# VH and VL replacements at the interface of a beetle fatty acid-binding protein-like target

## The starting design and how it sits

The target is a fatty acid-binding protein-like protein from the beetle *Leptinotarsa decemlineata*. The binder is an antibody Fv, a VH paired with a VL. All structures and binding outcomes here are computed predictions; none has been measured. Residues are numbered sequentially along each chain as shown.

Target sequence: MVQISGRYQHVENVNFFELLKKTGATDEQASAGDKTRAIMTVALDGDRVRIKLEGFGEDIENHFVLGQESDEKLQKGIVSKTTVTKEGDTLKFVAKENGSETYSRLYKFTDSGLEVIMNLEGFEAKRIYKRL

Starting design: VH: EVQLVESGGGLVQPGGSLRLSCAASGFSFSNANAHWVRQATGKGLEWVSGINLFGYTNYPDSVKGRFTISRENAKNSLYLQMNSLRAGDTAVYYCARHDPKHKGLFLLMAVWGQGTTVTVSS VL: DIQMTQSPSTLSASVGDRVTITCRASQSISDYLAWYQQKPGKAPKLLIYKASSLESGVPSRFSGSGSGTEFTLTISSLQPDDFATYYCKQLITPRTFGQGTKVEIK

The two are predicted to dock like this:
Amino acid sequence: MVQISGRYQHVENVNFFELLKKTGATDEQASAGDKTRAIMTVALDGDRVRIKLEGFGEDIENHFVLGQESDEKLQKGIVSKTTVTKEGDTLKFVAKENGSETYSRLYKFTDSGLEVIMNLEGFEAKRIYKRL
Amino acid sequence: EVQLVESGGGLVQPGGSLRLSCAASGFSFSNANAHWVRQATGKGLEWVSGINLFGYTNYPDSVKGRFTISRENAKNSLYLQMNSLRAGDTAVYYCARHDPKHKGLFLLMAVWGQGTTVTVSS
Amino acid sequence: DIQMTQSPSTLSASVGDRVTITCRASQSISDYLAWYQQKPGKAPKLLIYKASSLESGVPSRFSGSGSGTEFTLTISSLQPDDFATYYCKQLITPRTFGQGTKVEIK
């Protein structure tokens, strides 16, 4: 029984530097991106999910209804067609383009925090948050 | 059908500015690694700018500080703002992007436009 | 930066010839290499990705091989449509195309 709603402080990454490099970032850019620490606020109320991200570039807030595709705002004006589903203590975000999945994210909630597991065209990286 | 169409090329005097556009149809720039590549007449291909899936931008020393790549999701378009132009910037400019079908080859320039010509001349 | 050196710079050949073009990287790039074909007045066209994988719609007479620092593009039996310039590109960073190899009619 894990409380999903809460505030989470980013503390650690796994393979995020490598993901940034693989997509063409310089060592300096990848290092800076890997060291950026953000705060995520998650509010789950019935089938409605609100996610706010602060301290990583532009502050961004998104609202989802579980199982319904919506426009997800990302950094630098990027918008993704994203569906969020919930399975136990996990939220799954799936982005599609022309019917094909382009990337997915798992938000795995635990008593200690939140793991965001990203899969981008087969490459896996994690952003790890502690519960505040 | 996936297409990239460049525009905005033309004749400009040294020291001038020009903005190139690349309009996409059949796909979105939102999850794409995208690039500008130029080719002077009779010369090879030279990468001159890239923007990745996370919005990080990169440039070679030859254009750094003078060129700026950007994209605008509302118009599904990629741009190259070129300032302080020199005779050596005269070339055909192509936009290019990766294709997710190659799974994880983000730096593979799989889809190309037909190019727009920039001439920098007194 | 990773330097990419192609050889030869120019190659004269006849229809039916076997053509071999080489590309050398200044450091190991594993199999992260692409080959492009370009005809005058046209954009480059992807032929081979990941050193040896043939792009959809590319004729089977084209093949790629190699890994590490040495790579080869082979055209098993040159056709009239194959007279063009060929470029290699490493896929580790956004930068560096090879300088090109022009295949001309003999």

The modelled VH makes nearly all the contacts. In CDR-H2, Phe54 packs on target Leu19, Leu20, Thr23 and Leu120, while the Asn58 side chain hydrogen-bonds to Gln29 and to the backbone of Gly24. In CDR-H1, the Asn33 side chain hydrogen-bonds to the backbone of Thr23. In CDR-H3, Phe106 packs on Lys22, Thr23, Leu120 and Glu121. The VL contributes only Pro94, against Gly24.

## Polar positions of CDR-H1 and CDR-H2

The first mutant carries Ser28Asp/Asn33His/Tyr56Arg/Asn58Arg in VH and is predicted to bind far worse than the starting design, which remains the running best. Its modelled pose is too uncertain for new contacts to be read. At stake are a backbone hydrogen bond from Ser28 to target Glu97, the side-chain hydrogen bonds of Asn33 and Asn58, and Tyr56's packing on Leu20 and Gln29. One likely problem is Asp28, which brings a negative charge towards Glu97.

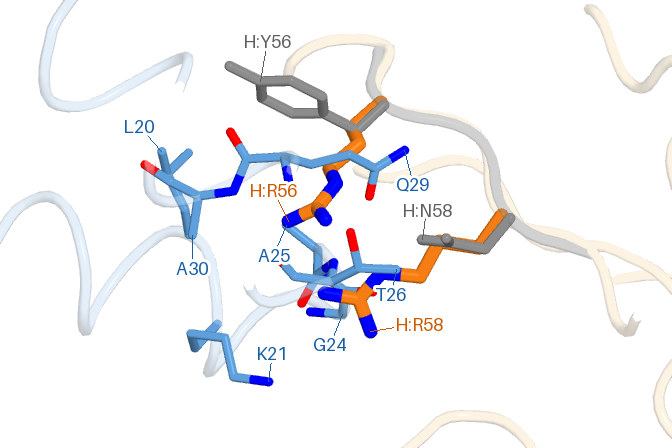
Tyr56Arg and Asn58Arg in VH, laid onto the earlier design's pose, near target Leu20, Gly24 and Gln29; old side chains are gray, new ones orange and target residues blue. Dashes in these pictures mark polar contacts in a single prediction; some don't hold up in repeat predictions, and the text doesn't count them.

The next mutant, Leu53Met/Thr57Lys/Lys103Leu in VH, leaves computed binding about level, so the running best is unchanged. Met53 keeps the packing on target Leu120 and adds Thr23. Residue 57 still hydrogen-bonds to Gln29 through its backbone, and residue 103 touches Glu121 only lightly in either form. Methionine is nonpolar like leucine, which probably explains why little changes at position 53.

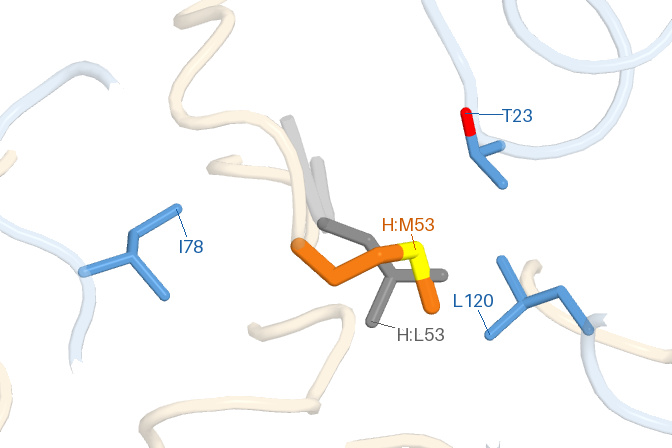
Leu53Met in VH, with target Thr23, Ile78 and Leu120.

## CDR-H1 and the light-chain edge

Ser28Thr/Asn31Val in VH, combined with Tyr32Glu/Pro94Phe in VL, is predicted to improve binding, and all four replacements carry forward. Val31 still packs on target Tyr103, and VL Phe94 still packs on Gly24. The backbone hydrogen bonds of Gly26 to Asn98 and of residue 28 to Glu97 disappear, while VH Phe54 gains Phe16 and Leu53 gains Tyr103. Valine may suit Tyr103 better than polar asparagine does, but the four replacements are not separated.

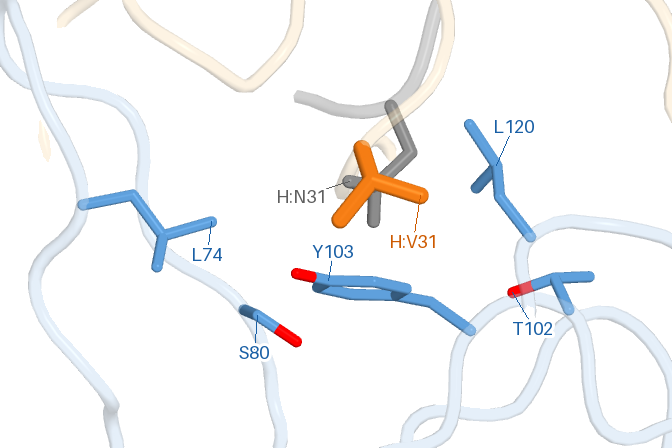
Asn31Val in VH, with target Tyr103, Thr102 and Leu120.

With Gly55Thr in VH and Glu32Ile in VL, computed binding goes down, and neither is kept. Thr55 gains a backbone hydrogen bond to target Lys76 and packs on Ile78, where glycine made only slight contact. VL Ile32 has no steady contact, whereas Glu32 lies near Lys22; losing a negative charge beside a lysine is a plausible cost. Elsewhere, VH Phe54 loses Phe16, and Pro100 and Lys103 lose their packing on Glu97 and Glu121.

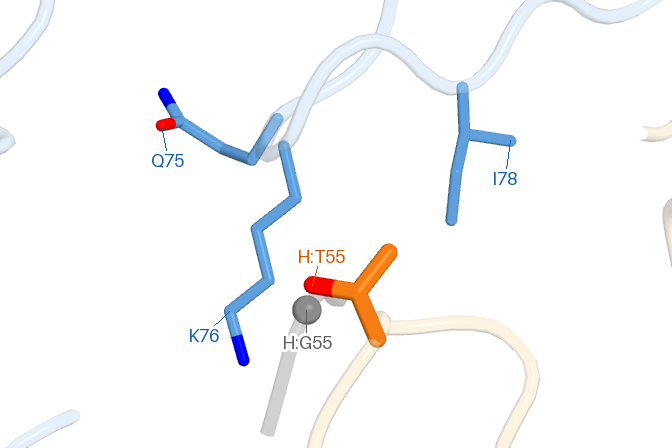
Gly55Thr in VH, with target Gln75, Lys76 and Ile78.

## The center of CDR-H2

Thr28Ser/Leu53Pro/Thr57Glu in VH is inferior to the running best, which stands. Ser28 restores the backbone hydrogen bond to target Glu97, and Glu57 keeps the one to Gln29. Pro53, however, packs only on Thr23, where Leu53 also covers Tyr103 and Leu120. This smaller nonpolar contact is the likeliest reason for the loss.

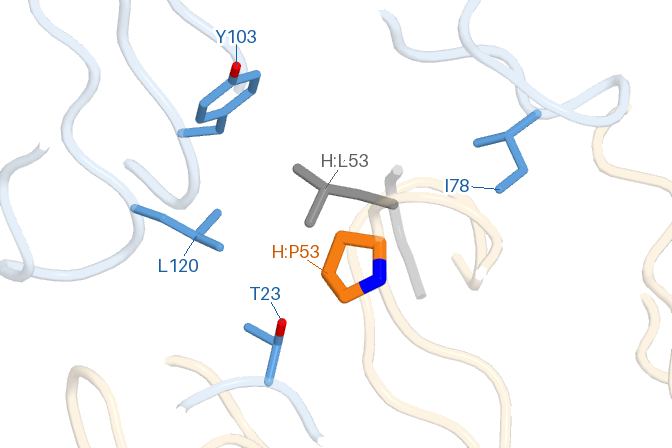
Leu53Pro in VH, with target Thr23, Tyr103 and Leu120.

Asn33Phe/Phe54Leu/Asn58Pro in VH is expected to reduce affinity by a wide margin and is dropped. Phe33 packs on target Thr23 and Leu120 but gives up asparagine's hydrogen bond to the Thr23 backbone. Leu54 retains only Leu20 of a set that included Phe16, Leu19 and Met118. Residue 57 also loses its backbone hydrogen bond to Gln29. The smaller side chain at position 54 probably fills this nonpolar patch less well.

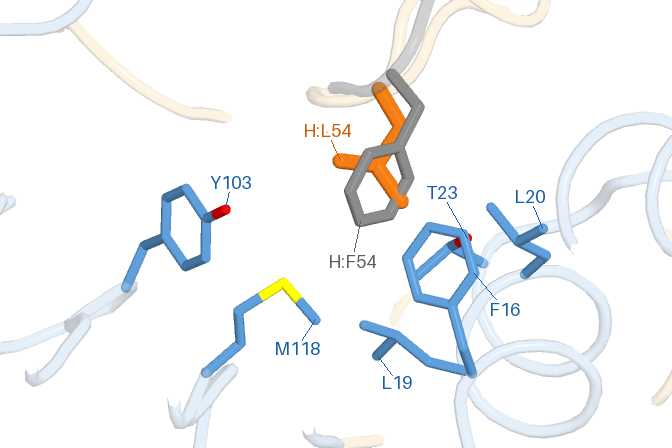
Phe54Leu in VH, with target Phe16, Leu19, Leu20 and Met118.

Tyr56Ile/Thr57Glu in VH is predicted to bind better, and both replacements join the running best. Ile56 keeps its packing on target Ala25 and Gln29 but releases Leu20. Glu57 retains the backbone hydrogen bond to Gln29 and now forms a salt bridge with Lys76, a natural pairing of opposite charges that may account for some of the gain. Glu57 also appeared in the losing Leu53Pro mutant, without that salt bridge, so it does not guarantee improvement.

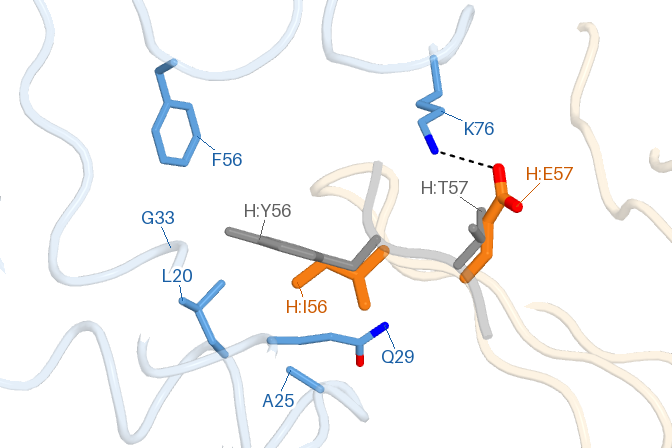
Tyr56Ile and Thr57Glu in VH, with target Ala25, Gln29 and Lys76.

## CDR-H3 beside Glu121 and Gly24

Thr28Arg/His98Arg/Leu107Phe in VH is predicted to impair binding, and the running best holds. Several contacts actually grow: Arg98 forms a salt bridge with target Glu121 in place of histidine's hydrogen bond, and Phe107 adds Lys22 and Thr23 to Gly24. Arg28, though, packs on Lys81, placing two positive charges together, a possible penalty. The salt bridge between VL Glu32 and Lys22 is also lost.

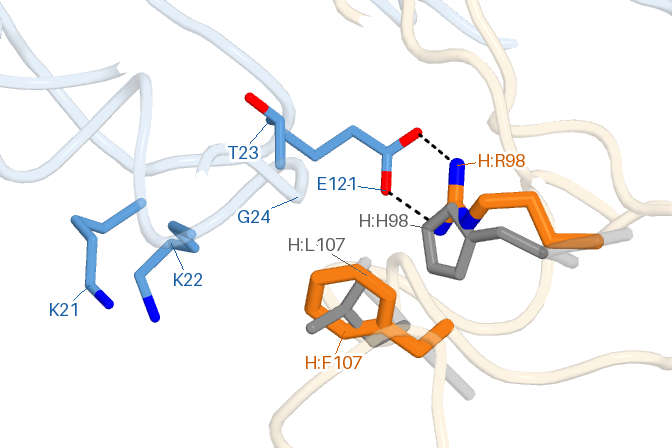
Leu107Phe and His98Arg in VH, with target Lys22, Thr23, Gly24 and Glu121.

Ser30Ala/Asn33Glu/Pro100Leu/Leu107Ser in VH also scores worse, and nothing is carried over. Leu100 keeps proline's packing on target Glu97 and Thr102 and adds Glu121, while Ala30 packs on Ser80. Against this, Glu33 loses the hydrogen bond to the Thr23 backbone, and Ser107 no longer touches Gly24 steadily. Serine's smaller, more polar side chain is a reasonable suspect, though not an isolated one.

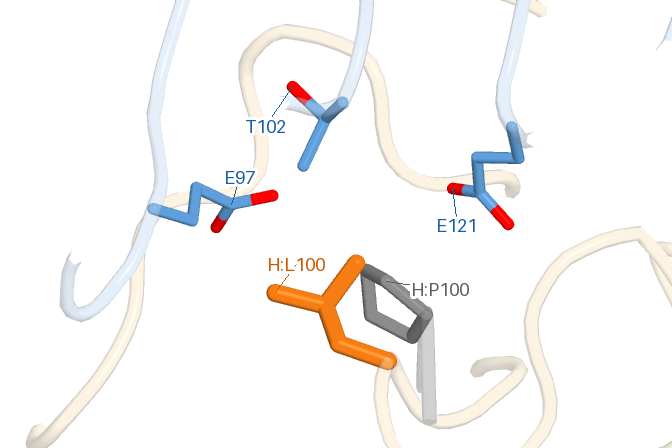
Pro100Leu in VH, with target Glu97, Thr102 and Glu121.

## CDR-H2 against the helices

Phe54Asn/Asn58Trp/Lys103His in VH sends computed binding down sharply, leaving the running best in place. The model gives no dependable pose, so the new contacts remain unknown. In the running best, Phe54 packs on target Phe16, Leu19 and Leu20, and Asn58 hydrogen-bonds to Gln29. A polar asparagine is probably a poor match for the nonpolar group around position 54.

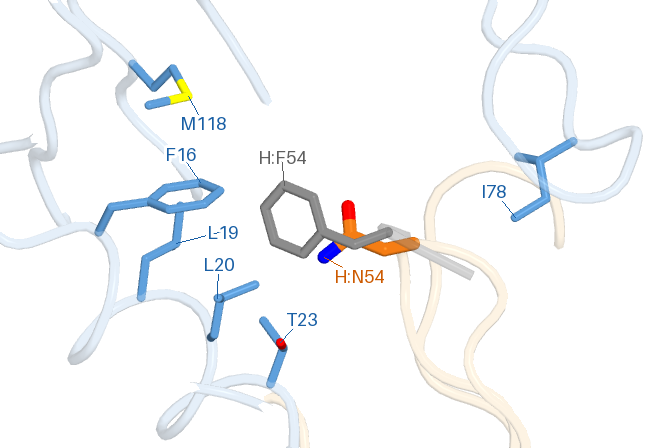
Phe54Asn in VH, with target Phe16, Leu19, Leu20 and Met118.

Gly55Asp/Asn58Leu/His98Lys in VH is much inferior by the score and is discarded. Asp55 packs on oppositely charged Lys76, and Lys98 forms a salt bridge with target Glu121, yet neither rescues the mutant. Leu58 can only pack on Gln29, because its nonpolar side chain cannot replace asparagine's hydrogen bond; this may be a main cost. Leu53 also loses Tyr103.

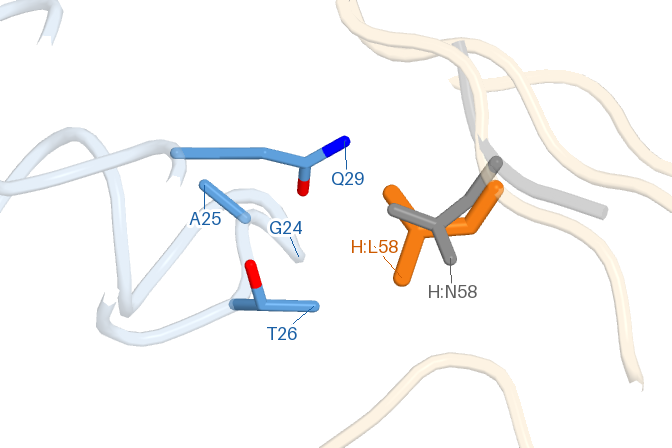
Asn58Leu in VH, with target Gly24, Ala25 and Gln29.

Asn31, already replaced by valine, now becomes tyrosine: Val31Tyr/Asn52Leu/Ile56His/Phe106Trp in VH is predicted to bind far worse and is not adopted. Trp106 keeps all of phenylalanine's packing and adds a hydrogen bond to target Glu121. Tyr31 shifts from Tyr103 to Glu97 and Thr102, and His56 loses Ala25. Leu52 packs around Thr23 but cannot replace asparagine's side-chain hydrogen bonds there, one likely source of the drop.

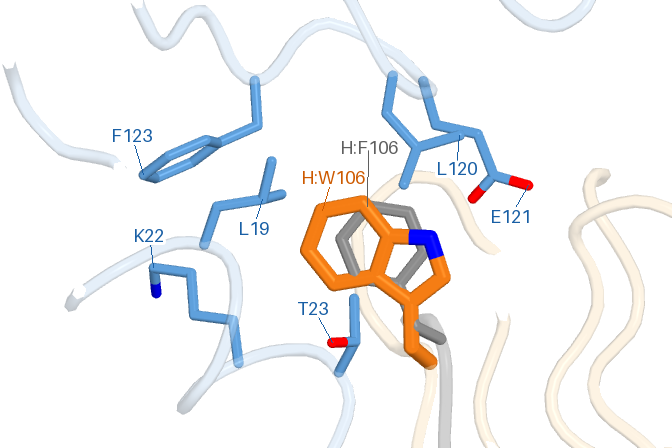
Phe106Trp in VH, with target Lys22, Thr23, Leu120, Glu121 and Phe123.

## CDR-H3 packing and the ends of CDR-H1 and CDR-H2

Glu57Thr/Phe106Pro/Met109Leu in VH, with Phe94Ala in VL, comes out about even, so the running best is kept. The losses look substantial: the salt bridge to target Lys76, Phe106's packing on Leu120, Glu121 and Phe123, and the VL contact with Gly24. New contacts include an Asn58 hydrogen bond to the Gly24 backbone, a Gly104 backbone hydrogen bond to Lys22, and Leu107 packing on Thr23. These may offset the losses, but the contacts do not settle the matter.

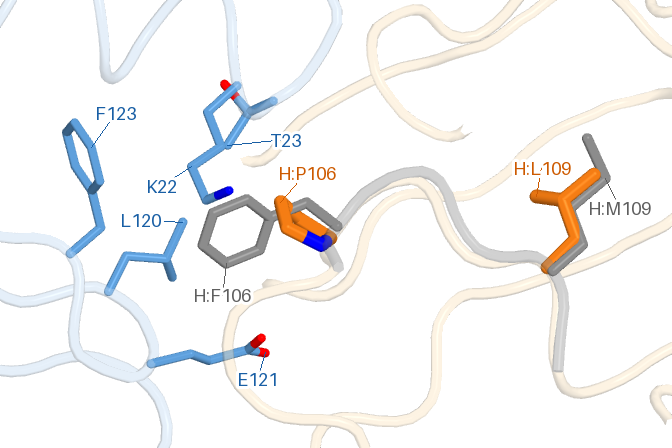
Phe106Pro and Met109Leu in VH, with target Lys22, Thr23, Leu120 and Phe123.

Phe27Arg/Ala32Ser/Ala34Thr in VH is expected to enhance affinity, and all three replacements are carried forward. Phe27 only grazes target Glu97; Arg27 packs on Glu97 and Asn98 and forms a salt bridge with Glu97. Ser32 makes slight contact with Glu97, and Thr34 makes none. The new pairing of opposite charges is the most visible candidate for the gain.

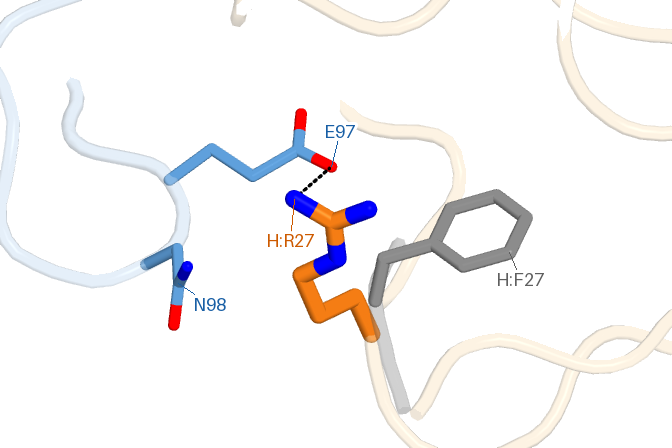
Phe27Arg in VH, with target Glu97 and Asn98.

Gly55Ser/Asn58Gly in VH is predicted to bind far worse, and the running best stays. Ser55 exchanges glycine's backbone hydrogen bond to target Lys76 for a side-chain hydrogen bond to the Gln75 backbone, with packing on both residues. Gly58 has no side chain to hydrogen-bond with Gln29, a likely cost. The salt bridge between VL Glu32 and Lys22 disappears as well.

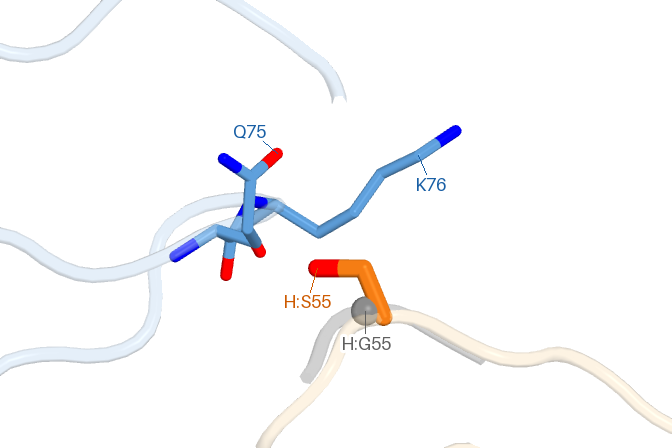
Gly55Ser in VH, with target Gln75 and Lys76.

## The final complex

The overall best is therefore the Phe27Arg/Ala32Ser/Ala34Thr mutant, which also carries Ser28Thr, Asn31Val, Tyr56Ile and Thr57Glu in VH and Tyr32Glu and Pro94Phe in VL. It is predicted to bind far better than the starting design.

Final design: VH: EVQLVESGGGLVQPGGSLRLSCAASGRTFSVSNTHWVRQATGKGLEWVSGINLFGIENYPDSVKGRFTISRENAKNSLYLQMNSLRAGDTAVYYCARHDPKHKGLFLLMAVWGQGTTVTVSS VL: DIQMTQSPSTLSASVGDRVTITCRASQSISDELAWYQQKPGKAPKLLIYKASSLESGVPSRFSGSGSGTEFTLTISSLQPDDFATYYCKQLITFRTFGQGTKVEIK

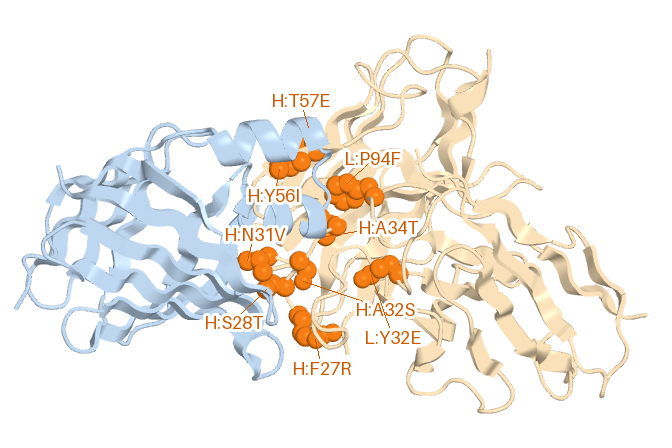
The whole final complex, with the target pale blue, the binder pale orange and side chains that differ from the start shown as orange spheres.

## What this target wants from a binder

The predictions favor a VH-centered interface built on CDR-H2. Position 54 favors a large aromatic side chain against target Phe16, Leu19, Leu20 and Met118; leucine and asparagine both appear in much weaker mutants, though each time alongside a change at 58. Position 58 favors asparagine, which can hydrogen-bond to Gln29: arginine, proline, tryptophan, leucine and glycine all occur in strongly losing mutants, never alone. Asn33 and Asn52, which hydrogen-bond at Thr23, are also best left in place, with the same caution.

At position 53, leucine or methionine is favored over proline. Glycine is the safer choice at 55, since threonine, aspartate and serine all accompany losses despite added contacts.

Around this center, charge matching looks useful: Arg27 with Glu97, Glu57 with Lys76, and VL Glu32 with Lys22. It is not sufficient, because arginine or lysine at position 98 pairs with Glu121 in mutants that still lose. Valine at 31 and isoleucine at 56 belong to improved combinations, while positive charge at 28, near Lys81, is best avoided. Position 106 is less clear, as proline there costs little in its one combination. None of these preferences has been tested by single replacements, so each remains a predicted tendency.